Designing a minibinder against a Campylobacter M78 peptidase

The target is a zinc-dependent peptidase of the M78 family (DUF955 domain) from Campylobacter, possibly one domain of a larger protein. The site is a stretch of beta sheet with the helices and loops beside it.

Target sequence: MIVISPKEQISLIADDIRTKYSTSFPVNVIEIANNLGLKVYTYNEKNPNISGMLNANKKEIFINENDLPLRQKFSIAHEIGHWVLDYKSIAPQKDIFEISYRNVISKQELKEVRANHFAACLIMPEEETKKAWALNNYDIDDTAKYLSVSRSALTFRLDNLGLLNE

Starting binder, 83 residues: QEVYRDGEDAEGVIVLILASIFKSRGITTREDVVKAAKEIFANEADIQFTFSLITADGKSSSVKVLLKLTEEFIERILKEIKQ

The two are predicted to dock like this:
Amino acid sequence: MIVISPKEQISLIADDIRTKYSTSFPVNVIEIANNLGLKVYTYNEKNPNISGMLNANKKEIFINENDLPLRQKFSIAHEIGHWVLDYKSIAPQKDIFEISYRNVISKQELKEVRANHFAACLIMPEEETKKAWALNNYDIDDTAKYLSVSRSALTFRLDNLGLLNE
Amino acid sequence: QEVYRDGEDAEGVIVLILASIFKSRGITTREDVVKAAKEIFANEADIQFTFSLITADGKSSSVKVLLKLTEEFIERILKEIKQ
Repeated sequence: MIVISPKEQISLIADDIRTKYSTSFPVNVIEIANNLGLKVYTYNEKNPNISGMLNANKKEIFINENDLPLRQKFSIAHEIGHWVLDYKSIAPQKDIFEISYRNVISKQELKEVRANHFAACLIMPEEETKKAWALNNYDIDDTAKYLSVSRSALTFRLDNLGLLNE
Repeated sequence: QEVYRDGEDAEGVIVLILASIFKSRGITTREDVVKAAKEIFANEADIQFTFSLITADGKSSSVKVLLKLTEEFIERILKEIKQ
């Protein structure tokens, strides 16, 4: 029997979701959301504090249209993570809004850490990330462009995968 | 061009969103809700709120909702905060 860490469990879940519901590379997070029965909406709001929201009861993701496209992609993946990890098994019967802040400072911090990890695994799968890293000559800018992710997200993922050397 | 949630009240969805945002920030009294709403309205009597469904093929359909900062609007938000 193999014991899988919580982070490895999340990675396996993200891989299963991606392989079932994505037909393209780079990963199309809206396609994945739609195949899970989630609808993705944008709204205009100038408040920089909120990156996204999930109404779990109605399976609705709301993203601020004023965020940069790559930020929006990560935010959608993050809200999918909340649905998959926190709400799918509960089957909510009334409006429950999960609100994601740019900085997490509450008792909800573990949920946000897990959702961020899920998002990273979903849009930067381990094998595809390793291949992109080598293909782009271990250049962060070129690899991030290739994967259609931000430099900071890629840097976090590469560190998480143990691919950044001293 | 499809409207959000066929047959649904688009203003009502915005009320739910704002109520959730305010509740999460501890903005729950009438006075604080009015203050926060005025900031969103940039101290105008009305604003245009854009709301878009994004599909997997990259297409979107937008609706622009004229929101008016009225007592009724504030009461709808307060009612949702209290749920």

At the start, the binder's first strand pairs with the target's backbone at V40 and T42, and its first helix lies against hydrophobic target side chains. All structures and effects described here come from computational predictions, and none is measured. Each variant is made from and compared with the reference, the best design so far, and only changes that improve on it carry forward.

The first variant is L16F+S20N+F51L. In the binder's first helix, L16 and S20 both rest on target F97, while F51 in the strand meets target F62. If the binder takes on these changes, its engagement with the target is predicted to be greatly enhanced, and this becomes the reference. F16 now spans target M53, L54, N55 and F62, N20 sits on M53, and L51 only grazes T42 and Y43. The new ring may anchor the helix where F51 has made room, though the three changes cannot be separated.

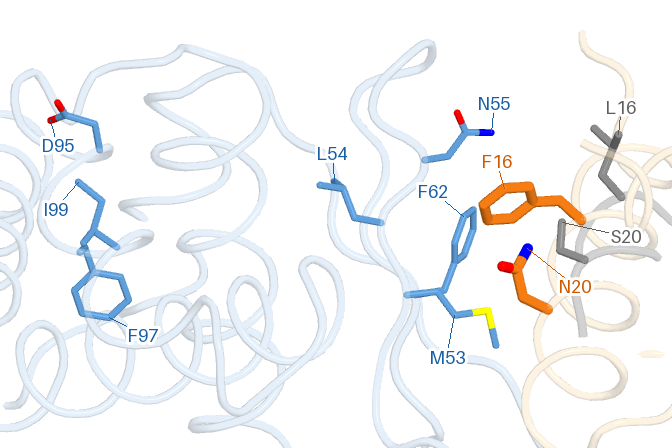
L16F and S20N near target M53, L54, N55, F62 and F97, with old side chains gray, new ones orange and target residues blue. Here and below, any dashes link polar atoms that lie close in one sampled model; a bond that most other predictions lack is treated as absent in the text.

In G7D+R25Q+I54L, loop residue G7 has no lasting contact, helix residue R25 hydrogen-bonds to the backbone of target N47, and strand residue I54 lies on target I30 and T42. After these changes, the binder is expected to hold on more tightly, and the variant becomes the reference. D7 stays free and Q25 loses the hydrogen bond, but binder L54 adds packing against target V40. Leucine plausibly fits this hydrophobic patch better, although it is not tested alone.

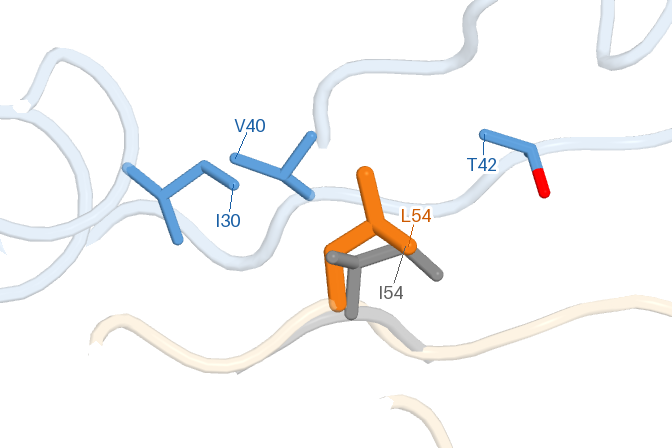
I54L beside target I30, V40 and T42.

N20S+I40V+T55E alters N20, which touches target M53, I40 in the second helix, which touches target E45, and strand residue T55, which brushes target I30 and N34. Predicted affinity is severely compromised, so the reference stands. No reliable bound arrangement emerges, leaving no contacts from which to explain the loss.

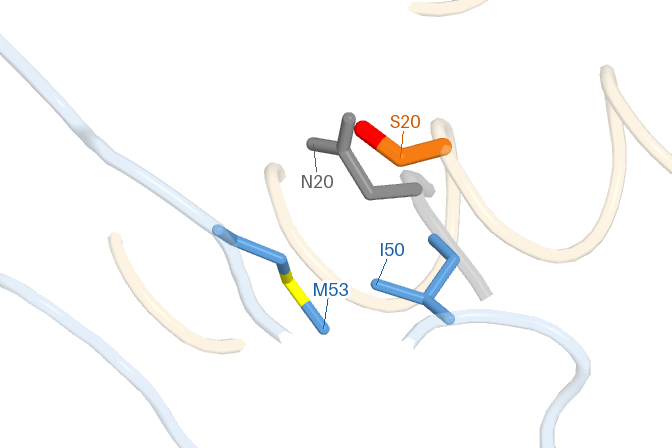
N20S near target I50 and M53, with the variant laid onto the reference pose.

F16I+Q25E+L51M replaces the ring lying across target M53, L54, N55 and F62, along with Q25, which skims the target loop around N47, and L51, which now contacts target Y41 and Y43. Modelled binding suffers. I16 keeps M53 but otherwise turns to target F97 and I99, E25 just reaches N47, and M51 meets Y43 and F62. Binder I17, N20 and I21 each lose a partner, suggesting a less well seated helix.

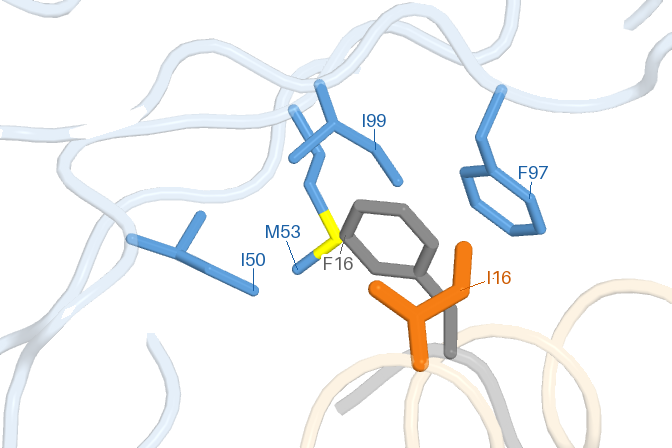
F16I near target M53, F97 and I99, with the old binder laid onto the new pose.

I17V+I21M+L54I changes three hydrophobic residues. On the helix, I17 touches target Y43, M53 and F62, and I21 touches Y43, E45 and M53. Binder L54 covers target I30, V40 and T42. Computed against the reference, the outcome is strongly negative for binding. Neither V17 nor M21 reaches target M53, and I54 keeps its backbone bond to V40 but loses the packing. Thinner packing on both helix and strand is a likely cause.

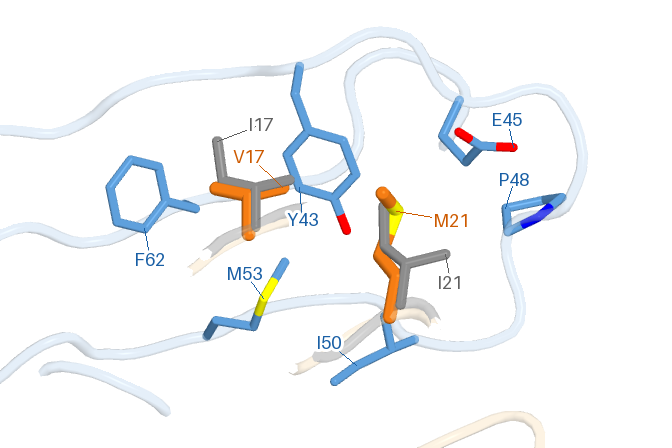
I21M and I17V among target Y43, E45, M53 and F62.

F16N+I21V+L54V shrinks two helix residues that share target M53, as well as the strand leucine on target I30, V40 and T42. With these changes, engagement is predicted to be badly impaired. N16 touches only target F97, V21 only I50, and the V54 side chain only I30. The smaller residues, one of them polar, probably bury too little hydrophobic surface.

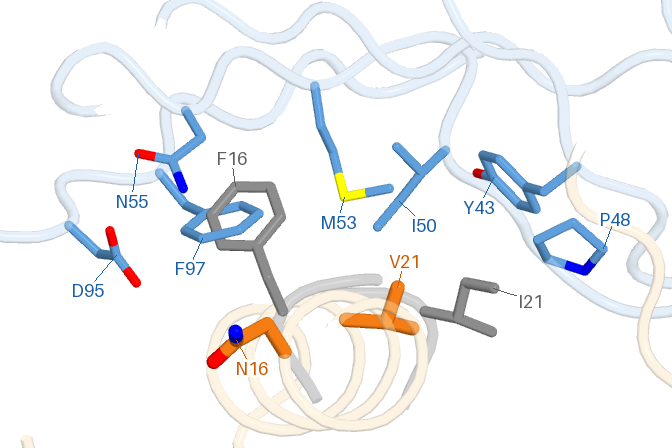
I21V and F16N near target Y43, I50, M53 and F97.

In E8W+F16W+L53I, loop residue E8 has no regular partner, F16 occupies the patch around target M53 and F62, and strand residue L53 leans on target Y41. The modelled binder then holds on far more loosely than the reference. W8 makes no steady contact, W16 keeps the phenylalanine's partners, and I53 adds target K39. These contacts do not explain the drop, though the larger ring or the beta-branched isoleucine may fit awkwardly.

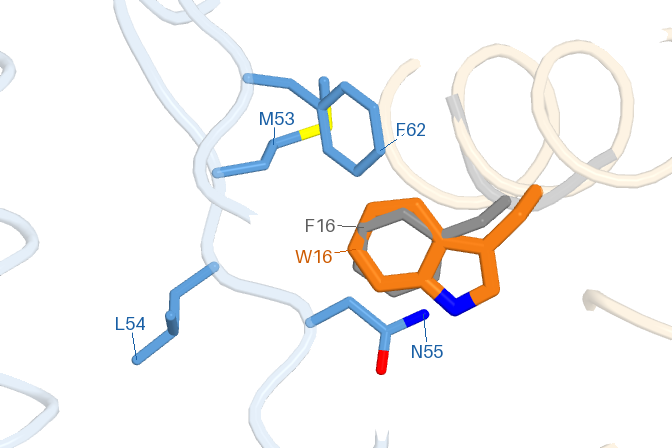
F16W against target M53, L54, N55 and F62.

D9E+N20S+D32E involves loop residue D9, which grazes target K58, N20 on target M53, and D32 in the second helix, which has no stable contact. Expected affinity is compromised. Neither glutamate engages the target. S20 still touches target M53, but binder F16 no longer does, so residue 20 may influence how the neighbouring ring sits.

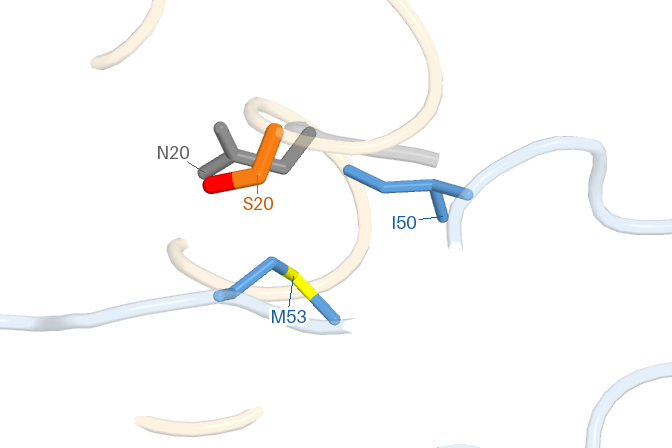
N20S beside target I50 and M53.

F16Y+L54M+A56R changes the ring on target M53 and F62, the leucine on target I30, V40 and T42, and loop residue A56, which rests on target I30 and E31 and bonds to N28 through its backbone. Predicted binding is essentially unaffected, and the reference stays. The binder shifts, with Y16 on target N55 and F97, M54 extending to I76, and R56 leaving I30. Methionine's longer reach may offset lost helix contacts.

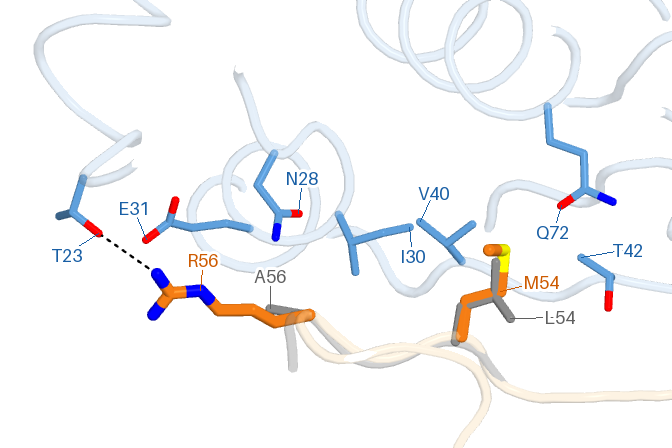
L54M and A56R near target N28, I30, E31, V40 and T42.

In R5A+S24E+S52Y, loop residue R5 brushes target Y41, helix residue S24 touches target I50 and makes a backbone hydrogen bond to N49, and S52 pairs with the backbone of target T42. The computed outcome is negative for binding. A5 loses contact and E24 keeps only I50, while Y52 preserves the strand pairing. The missing N49 bond may contribute, as may binder I40 parting from target E45.

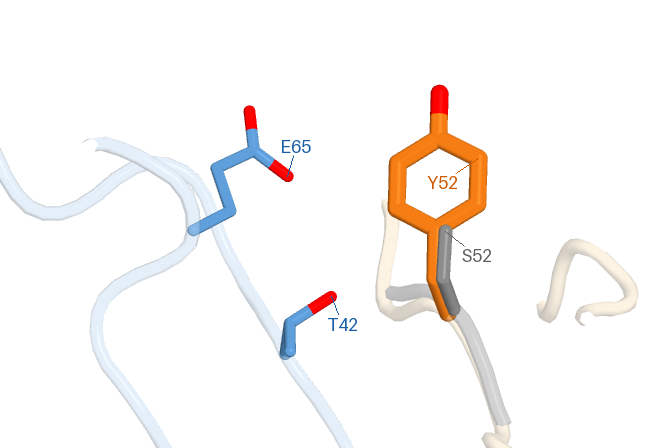
S52Y near target T42 and E65.

N20S+I40V+L53K changes residues that rest on target M53, E45 and Y41, respectively. If the binder takes these on, its engagement is expected to be greatly impaired. Each keeps its partner and K53 adds target K39, but binder F16 and I21 both come off target M53. A loosened helix and two neighbouring positive charges are both plausible costs.

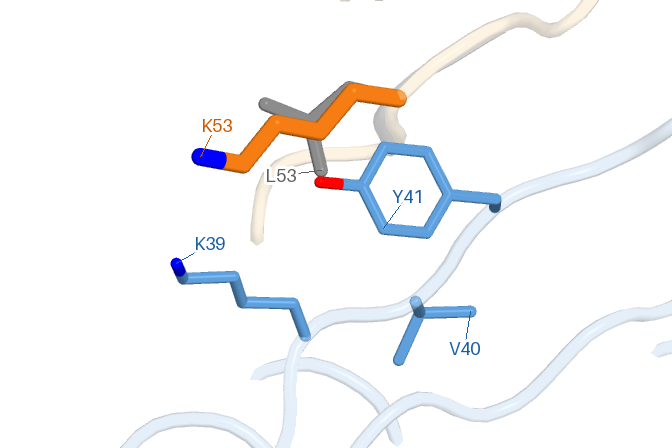
L53K beside target K39, V40 and Y41.

In D9N+Q25H+L54V, D9 and Q25 only skim the target, near K58 and N49 respectively, while binder L54 covers target I30, V40 and T42. Afterwards the binder is predicted to hold on much more loosely. N9 is free and H25 gains a hydrogen bond to target N49, but the V54 side chain retains only I30. Valine seems too short for this patch.

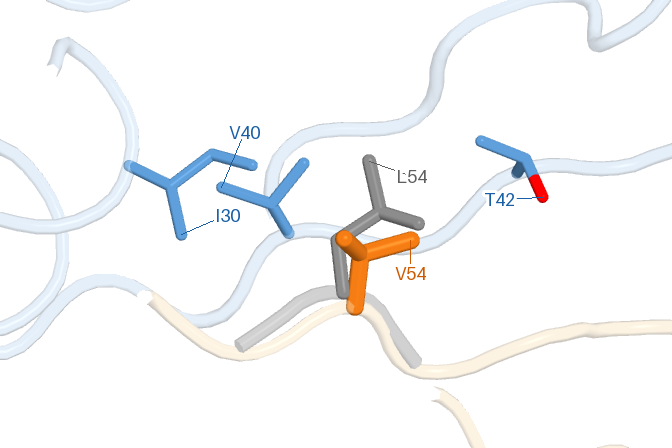
L54V against target I30, V40 and T42.

I17L+F49H+L54Q alters I17 on target Y43, M53 and F62, strand residue F49 on target Y43, and the leucine on target I30, V40 and T42. Modelled affinity is heavily compromised. L17 keeps its partners, H49 loses Y43, and Q54 gives up I30 while gaining a hydrogen bond to T42. That bond probably cannot repay the loss of two hydrophobic side chains.

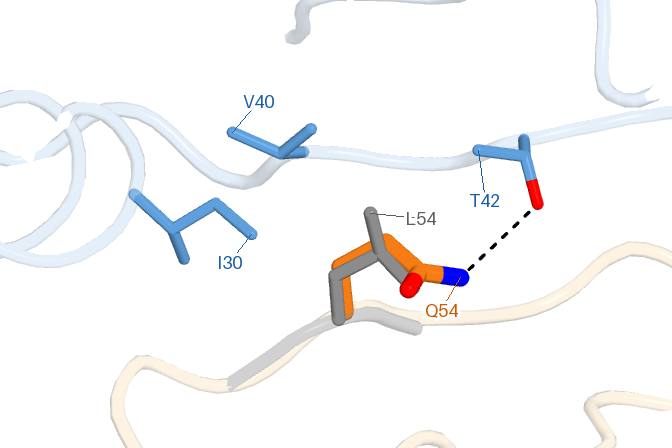
L54Q beside target I30, V40 and T42.

E8M is a single change at a loop position with no lasting target contact. Here predicted binding suffers. M8 reaches target Y41, while binder L51 loses target Y43. The new contact may come at the expense of existing packing, or the loop may simply prefer glutamate.

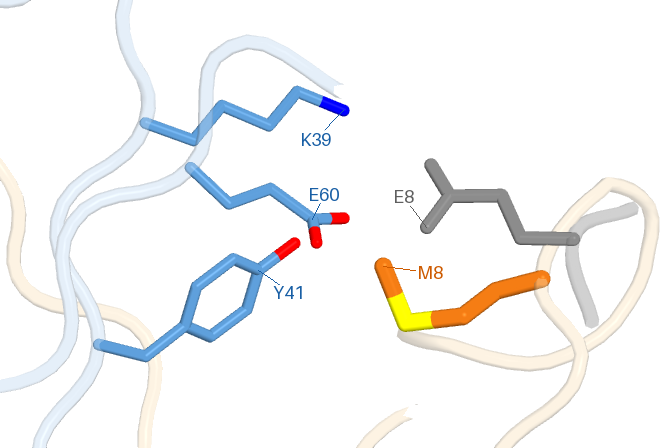
E8M near target K39, Y41 and E60.

E8H puts histidine in place of the same unengaged glutamate. Computed against the reference, the result is negative for binding. H8 finds no partner, and binder I40 and L51 lose target E45 and Y41, respectively. Both replacements of E8 remove a negative charge, so a longer-range attraction, perhaps to target K39, could matter.

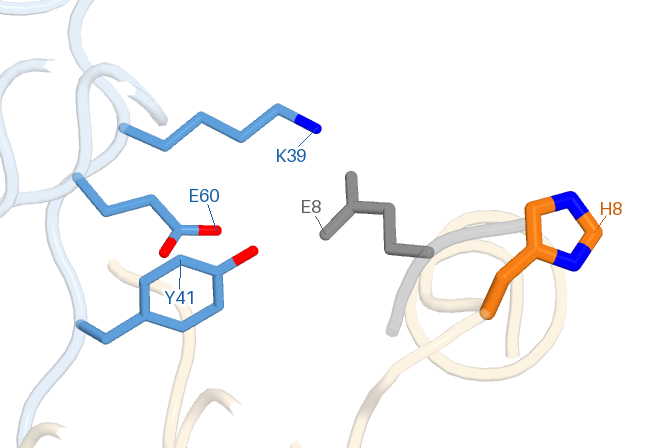
E8H near target K39, Y41 and E60.

A56V enlarges the loop alanine that sits on target I30 and E31 and bonds through its backbone to N28. With this change, engagement is predicted to be impaired. V56 keeps all those contacts, so they offer no explanation. A branched side chain may be harder to accommodate just past the strand.

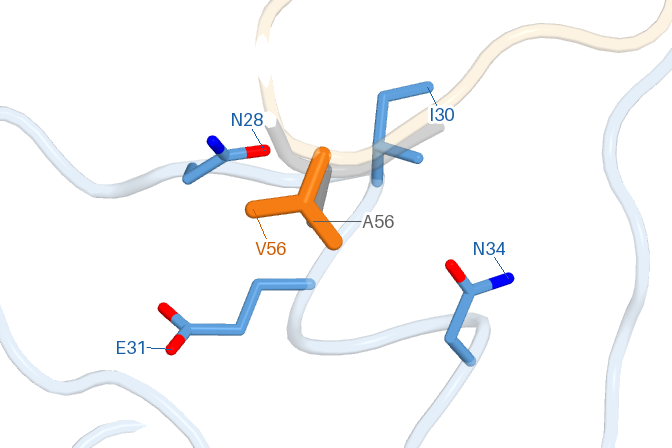
A56V among target N28, I30, E31 and N34.

F16L+N20F+Q25Y changes the helix at F16, on target M53, L54, N55 and F62, at N20, on M53, and at Q25, which skims the loop around N47. The binder is then expected to hold on far more loosely. F20 meets target I50, G52 and M53, and Y25 touches I50 and bonds to the N49 backbone, but L16 only grazes M53 and N55. Rings farther along the helix apparently do not substitute for one at position 16.

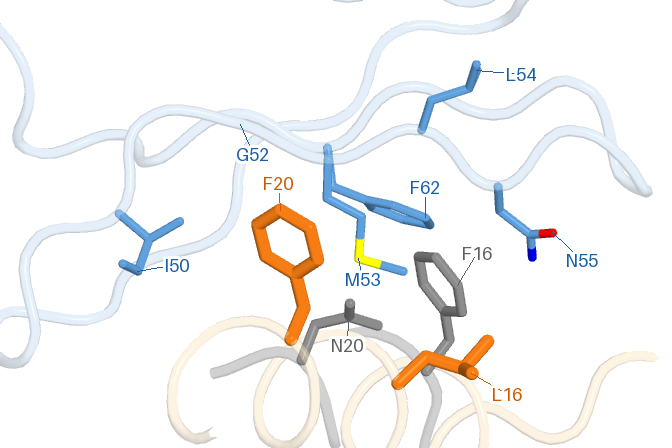
F16L and N20F near target I50, G52, M53, N55 and F62.

V13A trims a first-helix residue that lies against target F62. Predicted affinity is improved, and this becomes the reference. A13 still touches F62, and binder L51 loses target Y41, so the contacts do not account for the gain. The smaller side chain may let the helix settle more comfortably against the target's ring.

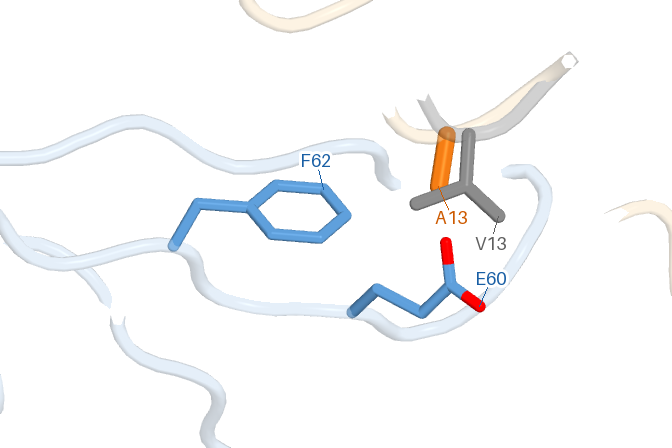
V13A beside target E60 and F62.

The best design overall is this last reference, G7D+V13A+L16F+S20N+R25Q+F51L+I54L. It is predicted to bind far better than the start, and its interface is modelled with confidence.

Final binder: QEVYRDDEDAEGAIVFILANIFKSQGITTREDVVKAAKEIFANEADIQFTLSLLTADGKSSSVKVLLKLTEEFIERILKEIKQ

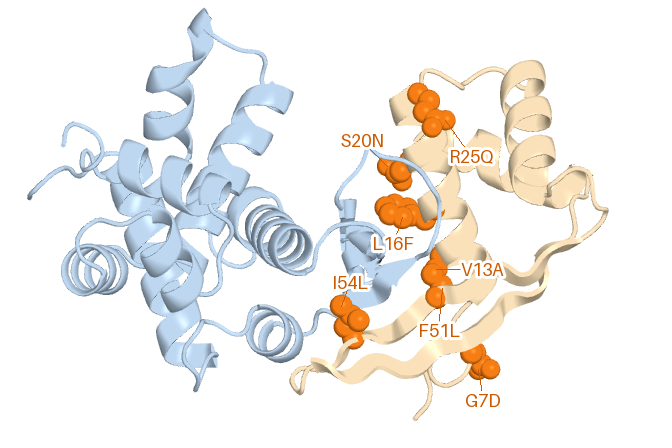
The whole final complex, with the target pale blue, the binder pale orange and side chains that differ from the start as orange spheres.

The predictions favor a binder that pairs a strand with target V40 and T42, through the backbone of binder positions 54 and 52, and lays a helix over target Y43, M53 and F62. At binder position 54 they favor leucine, which can span the patch of target I30, V40 and T42. Methionine appears tolerable, whereas variants with isoleucine, valine or glutamine do poorly. Binder F49 and L53 supply hydrophobic cover for target Y43 and Y41, and alanine is preferred to valine at 56.

On the binder's helix, the favored set is a small alanine at 13, phenylalanine at 16, isoleucines at 17 and 21, and asparagine at 20. In the preceding loop, glutamate at 8 is worth keeping despite its lack of direct contact. Only the preferences at 8, 13 and 56 rest on single changes, and the others are inferred from combinations. The predictions argue against removing the ring at 16, shortening the main hydrophobic side chains at 17, 21 and 54, or trading their packing for an extra hydrogen bond.